Substitutions in a minibinder against a Bacillaceae DUF1433 domain-containing protein

Target sequence: MKSVYICLISLLVLLSGCNENATDDETISKARDTVESYLIHNYKDIDQIEFDKDTTSPMGGMMISGIVNGNEKATFSIDVEVENDFSVGSIGKGEEFPERKQECIEKTCDY

Starting binder sequence: SEEARRYVELIRLFLNTAKQAPGTEEGYAALRTAIKIAQFLVRGSPSFAEERVELRRLLAAAEAEHDRGYDETVRRDDGIYELIEAAVDAQ

This is the structural model for those sequences.
């Protein structure tokens, strides 16, 4: 039976592959999606985003870090408030991180 | 330790945001995050002489940036100078 195609069972394993990790993989994925949306809507020249695997925060929350545009000096670290609908709390930026969109400086643009 | 070095680097990134965006909500939030990380580092008891020099430099930069662009009432209410001094004194 082709429908017993165990490839589909492999897909189910991927769905249940959320494992033993202390931090929920689904939560990390949502935080990264939020960060991507935030950067694209609030900053100029965001062409590509690479995320660091380490999402731990010294303050006990979630810190989403990475680089943009393949530039190791365009670094970001974002404090994501998971308990507040994944809102962005703050951003730390490297020396070559793109400039914020002018219209988003006084008030964060919707993301 | 490796964890302590990562925390110092985070402080640097958030201080850079504060310096680039003085007097803004983004800059204030970043400065407060840098100070909270410094508090955590102080309380976590890592021993690192080399990181201590860089931490002092970063906290001095945070103080300068705070003086340059932030509302005095906000600075007093948040106790940011006390947080910076506590982080420096814990070395």
């Amino acid at each position: 039976m082709k429908s017993v195609y165990i490839c589909l069972i492999s897909l189910l394993v991927l769905l249940s592959g959320c494992n033993e990790n202390a931090t929920d993989d689904e939560t990390i994925s949502k935080a990264r999606d939020t960060v991507e949306s935030y950067l694209i809507h609030n900053y100029k020249d965001i062409d590509q985003i690479e995320f660091d695997k380490d999402t731990t925060s010294p303050m006990g929350g979630m810190m989403i870090s990475g680089i943009v545009n393949g530039n190791e000096k365009a670094t970001f670290s974002i404090d994501v408030e998971v308990e507040n609908d994944f809102s962005v709390g703050s951003i730390g930026k490297g020396e070559e991180f793109p400039e914020r969109k002018q219209e988003c400086i006084e008030k964060t643009c919707d993301y | 330790s490796e964890e302590a070095r990562r925390y110092v680097e985070l402080i640097r990134l958030f201080l850079n945001t504060a310096k680039q965006a003085p007097g803004t909500e983004e800059g204030y939030a970043a400065l407060r995050t840098a100070i909270k990380i410094a508090q955590f580092l102080v309380r976590g008891s890592p021993s690192f002489a080399e990181e201590r020099v860089e931490l002092r430099r970063l906290l001095a930069a945070a103080e300068a940036e705070h003086d340059r662009g932030y509302d005095e009432t906000v600075r007093r209410d948040d106790g940011i100078y006390e947080l910076i001094e506590a982080a420096v004194d814990a070395q």

All structures and effects described here were computed predictions, not measurements.

1. The first variant changed L to F at position 13, N to E at 16, I to M at 37 and F to E at 40. L13 and N16 had hydrogen-bonded to the backbone of target K93, while I37 and F40 lay against target P58. Predicted binding held steady, so the starting design remained the parent sequence. F13 reached more of the target, including F76 and S77, but both backbone bonds disappeared, suggesting that gains and losses cancelled.

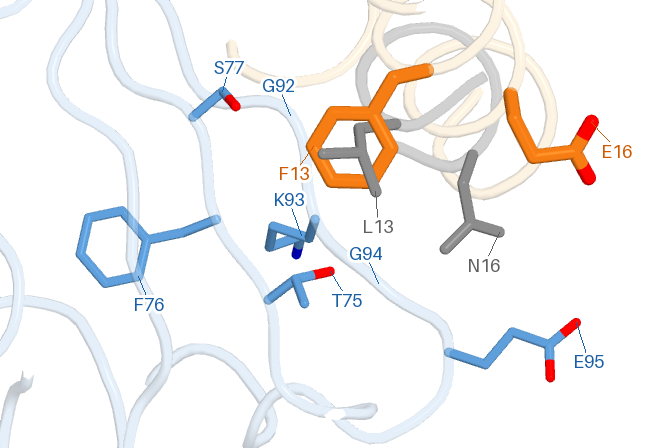
Positions 13 (L to F) and 16 (N to E) near target T75 and K93, with old side chains gray, new ones orange and target residues blue. Here and below, any dashes link polar atoms that lie close in one sampled model; a bond that most other predictions lack is treated as absent in the text.

2. This variant changed F to I at position 14, N to E at 16, E to D at 26 and F to Y at 40. F14 had covered target M63, S77 and S90 to G92, and E26 had bonded with target Y43, K93 and R100. The prediction was a large decrease in binding. No reliable binding pose emerged, though a lost ring and a shorter acidic side chain were plausible causes.

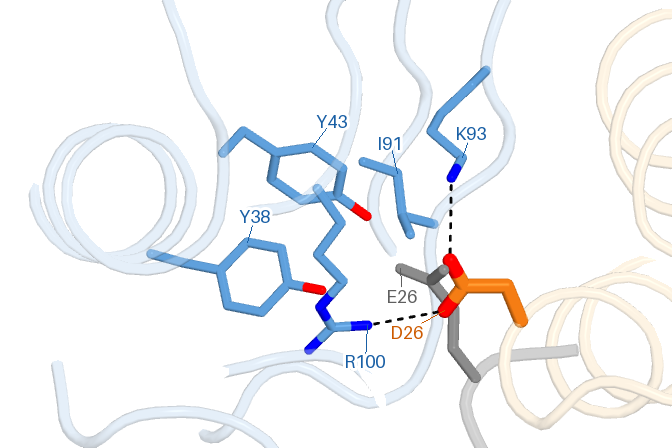
E to D at position 26, near target Y43, K93 and R100.

3. The substitutions were L to Q at position 10, T to M at 33 and, outside the interface, S to D at 45 and V to R at 53. L10 had touched target P58 and M63, and T33 had hydrogen-bonded to target S90. The change was neutral for modelled binding. Q10 kept only M63, M33 met target D79, and binder R6 lost its hydrogen bonds to target T56, which seemed dispensable in this combination.

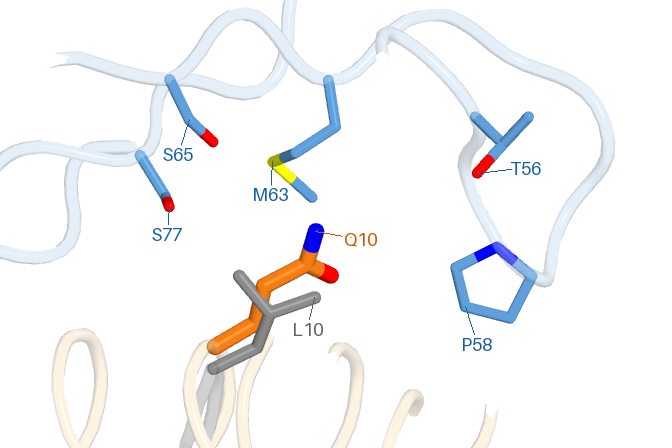
L to Q at position 10, near target T56, P58 and M63.

4. L to F at position 10 came with A to G at 34, R to A at 68 and D to E at 78. Only L10 had steadily touched the target, at P58 and M63. The target was expected to be bound about as well as by the parent sequence. F10 added target S77, perhaps offsetting the loss of the bonds between binder R6 and target T56.

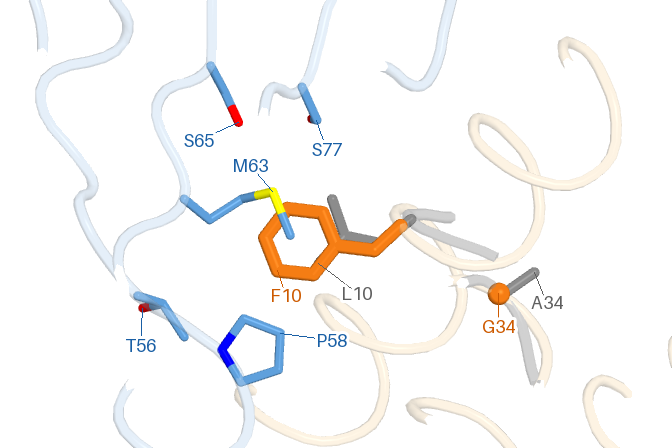
Positions 10 (L to F) and 34 (A to G), with target P58, M63 and S77.

5. F to M at position 14 was paired with A to Y at position 29. Both old residues had rested on the target's strands, sharing S90. For this binder, the pair was predicted to be binding-neutral. M14 kept all the ring's partners except target S77, while Y29 only grazed target G89 and S90. A flexible hydrophobic side chain could apparently stand in for the ring.

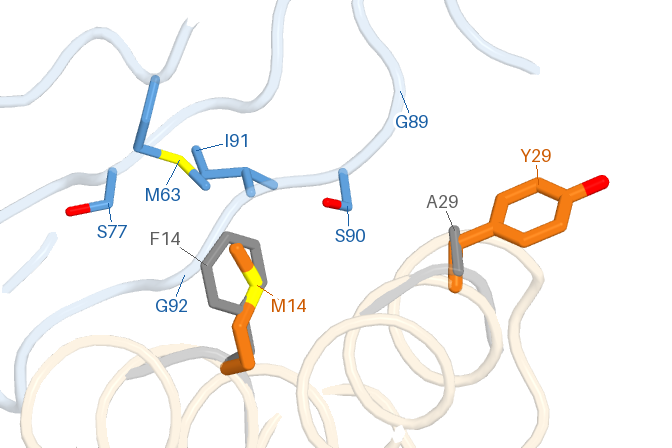
Positions 14 (F to M) and 29 (A to Y), near target M63 and S90.

6. This variant changed L to P at position 13, F to I at 14, T to I at 17 and I to R at 37. The first three had lined the target stretch from S90 to K93, and I37 had touched target P58 and M59. Computed affinity went down sharply. The binder could not be placed with confidence. Proline may have disrupted the first helix, but no substitution was tested alone.

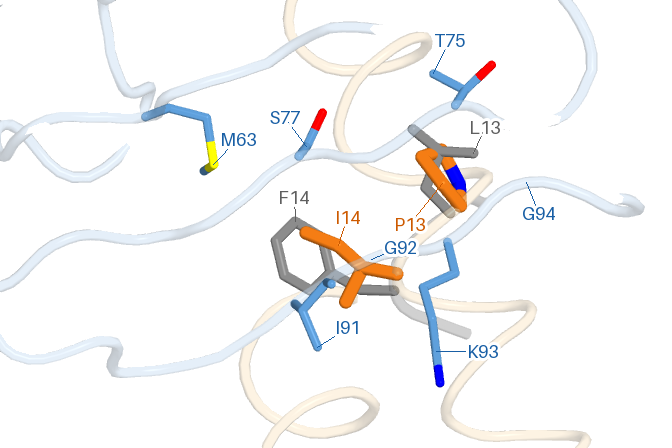
Positions 13 (L to P) and 14 (F to I), overlaid near target M63, T75 and G92.

7. The substitutions were L to M at position 13, A to Y at 30, K to R at 36 and F to V at 40. A30 had just brushed target S90 and I91, while the others' contacts included target T75, M59 and P58, respectively. Predicted binding deteriorated greatly. Y30 pressed against S90 and I91, and binder E26 lost target Y43, I91 and K93. The bulky tyrosine may have crowded a spot suited to a small residue.

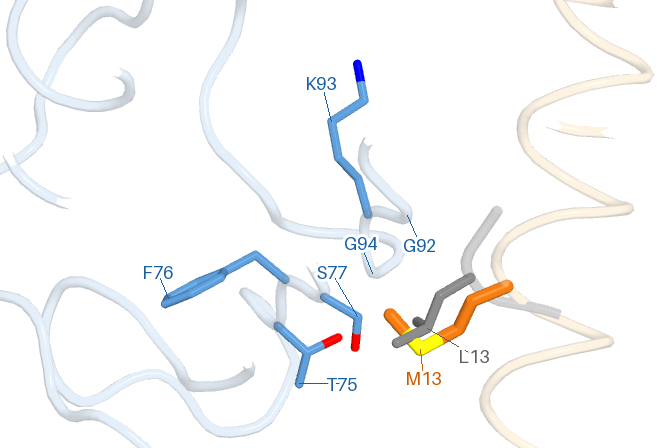
L to M at position 13, near target T75, F76 and K93.

8. T to M at position 24 accompanied K to D at position 36. T24, in a loop, had skimmed target I105, and K36 had leaned on target M59. Essentially no change in binding was predicted. M24 made fuller contact with I105 and D36 still touched M59, suggesting that neither extra packing nor charge mattered much at these positions.

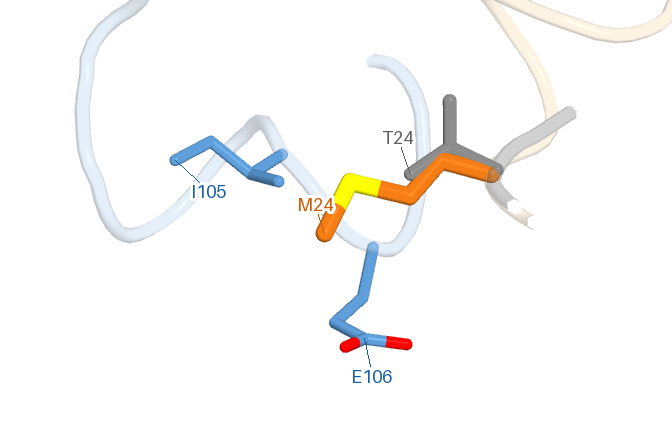
T to M at position 24, near target I105 and E106.

9. This variant changed T to E at position 17 and F to I at position 40. T17 had hydrogen-bonded to the target backbone at I91 and K93, and F40 had covered target P58. The change was neutral for predicted binding. I40 met target M59, and E17 formed a salt bridge with K93. That bridge may have compensated for binder E26 losing target Y43, I91 and K93, as may its new bond to target T108.

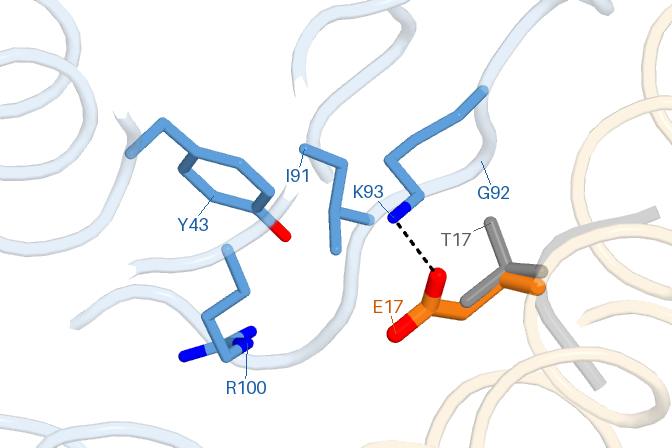
T to E at position 17, near target I91, K93 and R100.

10. E to R at position 3, in the first helix, was combined with R to A at position 68, in the fourth. Neither old residue had a lasting target contact. The target was expected to be bound better, and this variant became the parent sequence. Neither new residue made a lasting contact either, so the contacts did not explain the gain.

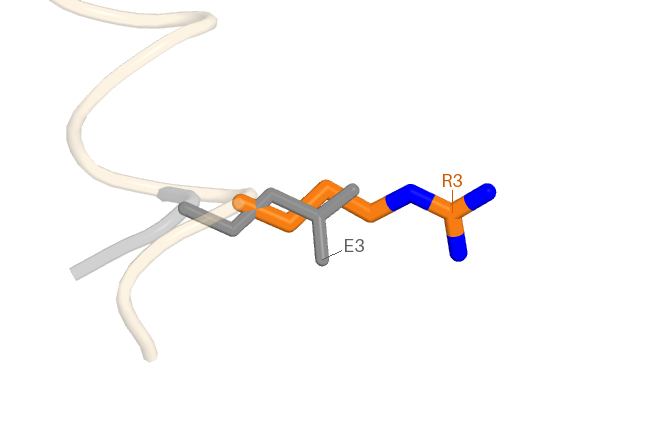
E to R at position 3 of the binder.

11. On the new parent sequence, L to Q at position 10 came with E to R at position 82. L10 had touched target P58 and M63, while E82 lay outside the interface. For this binder, the pair hindered modelled binding. Q10 traded its hydrophobic contacts for a hydrogen bond to target T56, whose backbone lost its bond to binder R6. That may have been a poor trade, but glutamine had been tolerated in variant 3, so the accompanying substitutions probably mattered.

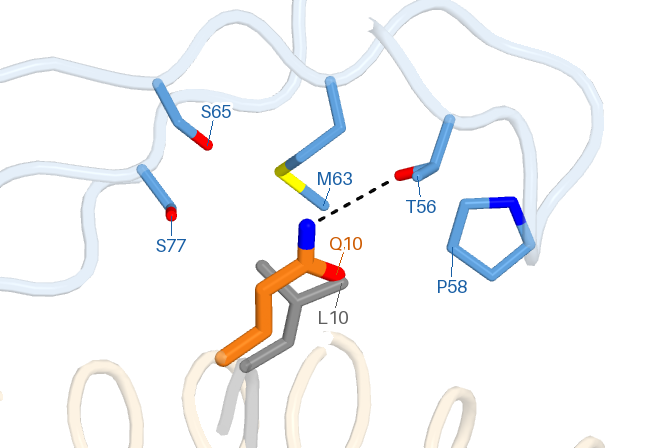
L to Q at position 10, beside target T56, P58 and M63.

12. The substitutions were Y to F at position 7 and F to L at position 40. Both rings had lain against target P58, and F40 in this parent sequence also reached target M59. Predicted affinity went down. The new residues kept the same partners, leaving the drop unexplained. Earlier tolerance at position 40 pointed tentatively to the missing tyrosine hydroxyl.

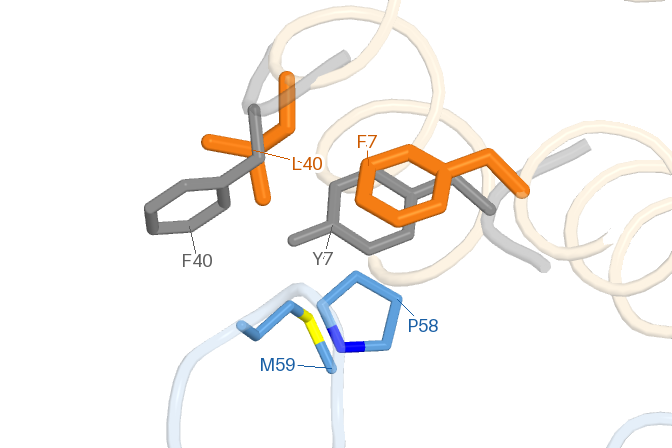
Positions 7 (Y to F) and 40 (F to L), near target P58 and M59.

13. This variant changed Y to M at position 7 and T to F at position 17. Y7 had rested on target P58, and T17 had bonded to the backbone of target I91 and K93. Computed binding deteriorated severely. The binder shifted, with M7 only grazing target T56 and F17 finding no stable partner. Phenylalanine's side chain could not replace threonine's hydrogen bonds, which likely contributed.

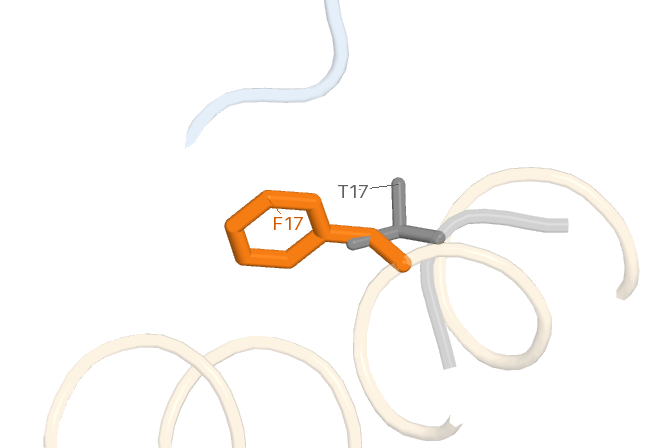
T to F at position 17, with the two binders overlaid.

14. E to Q at position 26 was paired with A to R at position 30, both in the second helix. E26 had formed salt bridges with target K93 and R100, and A30 had lightly touched target S90 and I91. A large decrease in binding was predicted. Q26 held no stable contact, R30 stayed marginal, and binder L13 lost its backbone bond to K93. Removing an acid and adding a bulky base probably suited this positively charged patch poorly.

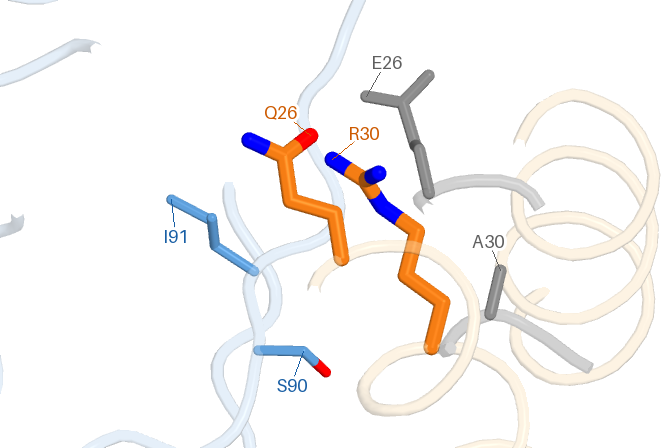
Positions 26 (E to Q) and 30 (A to R), overlaid near target S90 and I91.

15. The substitutions were Y to F at position 7 and E to I at position 26. Y7 had touched target P58, and E26 had engaged target Y43, I91, K93 and R100. The change hurt predicted binding badly. The pose moved and neither new residue stayed in contact. Isoleucine's inability to form salt bridges was a likely cause, though F7 may have shared the blame.

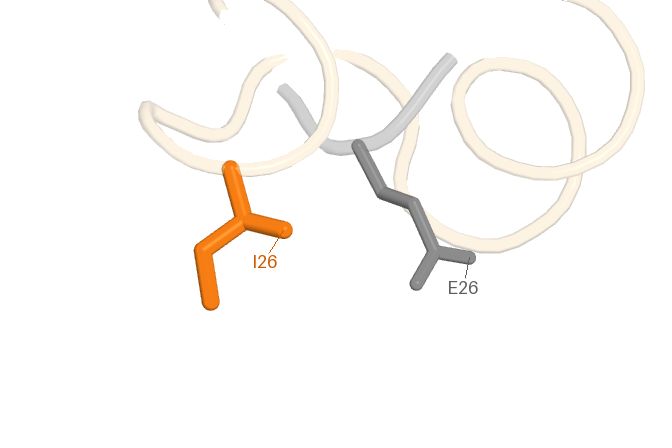
E to I at position 26, with the two binders overlaid.

16. This variant changed E to K at position 26 and A to L at position 29. E26 had paired with target K93 and R100, and A29 had sat against target S90. The target was expected to be bound far worse than by the parent sequence. No dependable pose was found. Repulsion between like charges seemed the likelier cause, since position 29 had accepted tyrosine in variant 5.

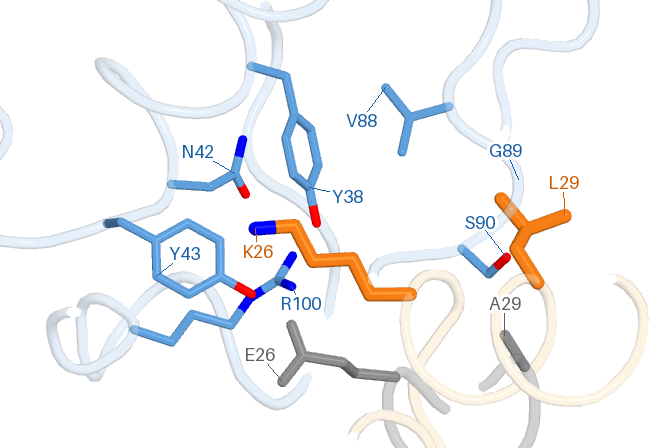
Positions 26 (E to K) and 29 (A to L), overlaid near target Y43, S90 and R100.

17. The substitutions were L to M at position 41 in the second helix, G to N at 44 and S to A at 47 in the following loop, and D to L at 77 in the fourth helix. None of the old residues had persistently touched the target. For this binder, the set helped predicted binding greatly and was carried forward. The new residues also stayed off the interface, while binder R12 gained a salt bridge with target E95 and binder F40 lost target M59. An indirect effect on the binder's shape was possible, but no single substitution could be credited.

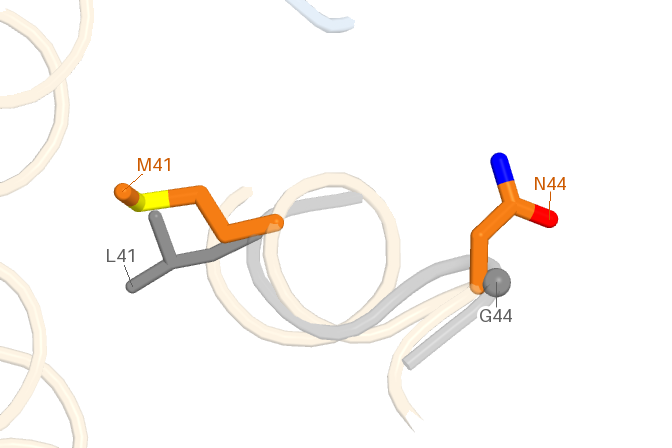
Binder positions 41 (L to M) and 44 (G to N).

Variant 17, which also carried both substitutions from variant 10, was the best design and was predicted to bind far better than the start.

Final binder sequence: SERARRYVELIRLFLNTAKQAPGTEEGYAALRTAIKIAQFMVRNSPAFAEERVELRRLLAAAEAEHDAGYDETVRRLDGIYELIEAAVDAQ

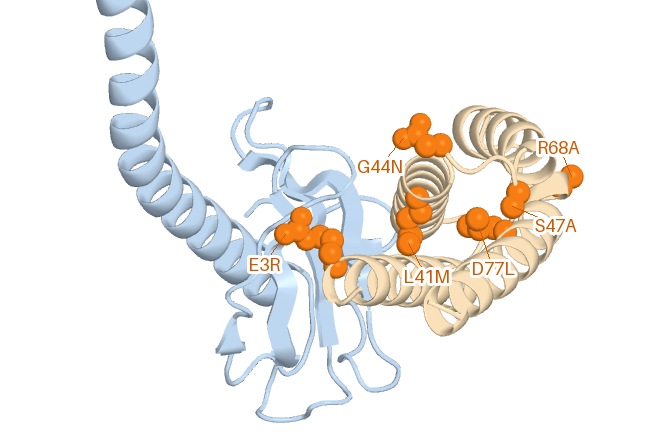
The final complex, with the target pale blue, the binder pale orange and side chains that differ from the start as orange spheres.

The predictions favored keeping the interface on the binder's first two helices. Glutamate at position 26 suited target Y43, K93 and R100, and every variant replacing it fared far worse, though each carried other substitutions. Position 17 favored a polar partner for target K93, either threonine or glutamate. Hydrophobic residues at 10, 13 and 14 covered target M63, T75 and S90 to G92. Binder Y7, I37 and F40 gathered around target P58, with tyrosine best retained and position 40 more forgiving. Binder arginines at 6 and 12 paired with target D54 and E95.

The predictions argued against losing the glutamate at 26 and, less firmly, against proline at 13, isoleucine at 14, hydrophobic residues at 17 and bulk at 30. Both predicted gains came from substitutions at positions that had no steady target contact, with the main contact residues left as they were.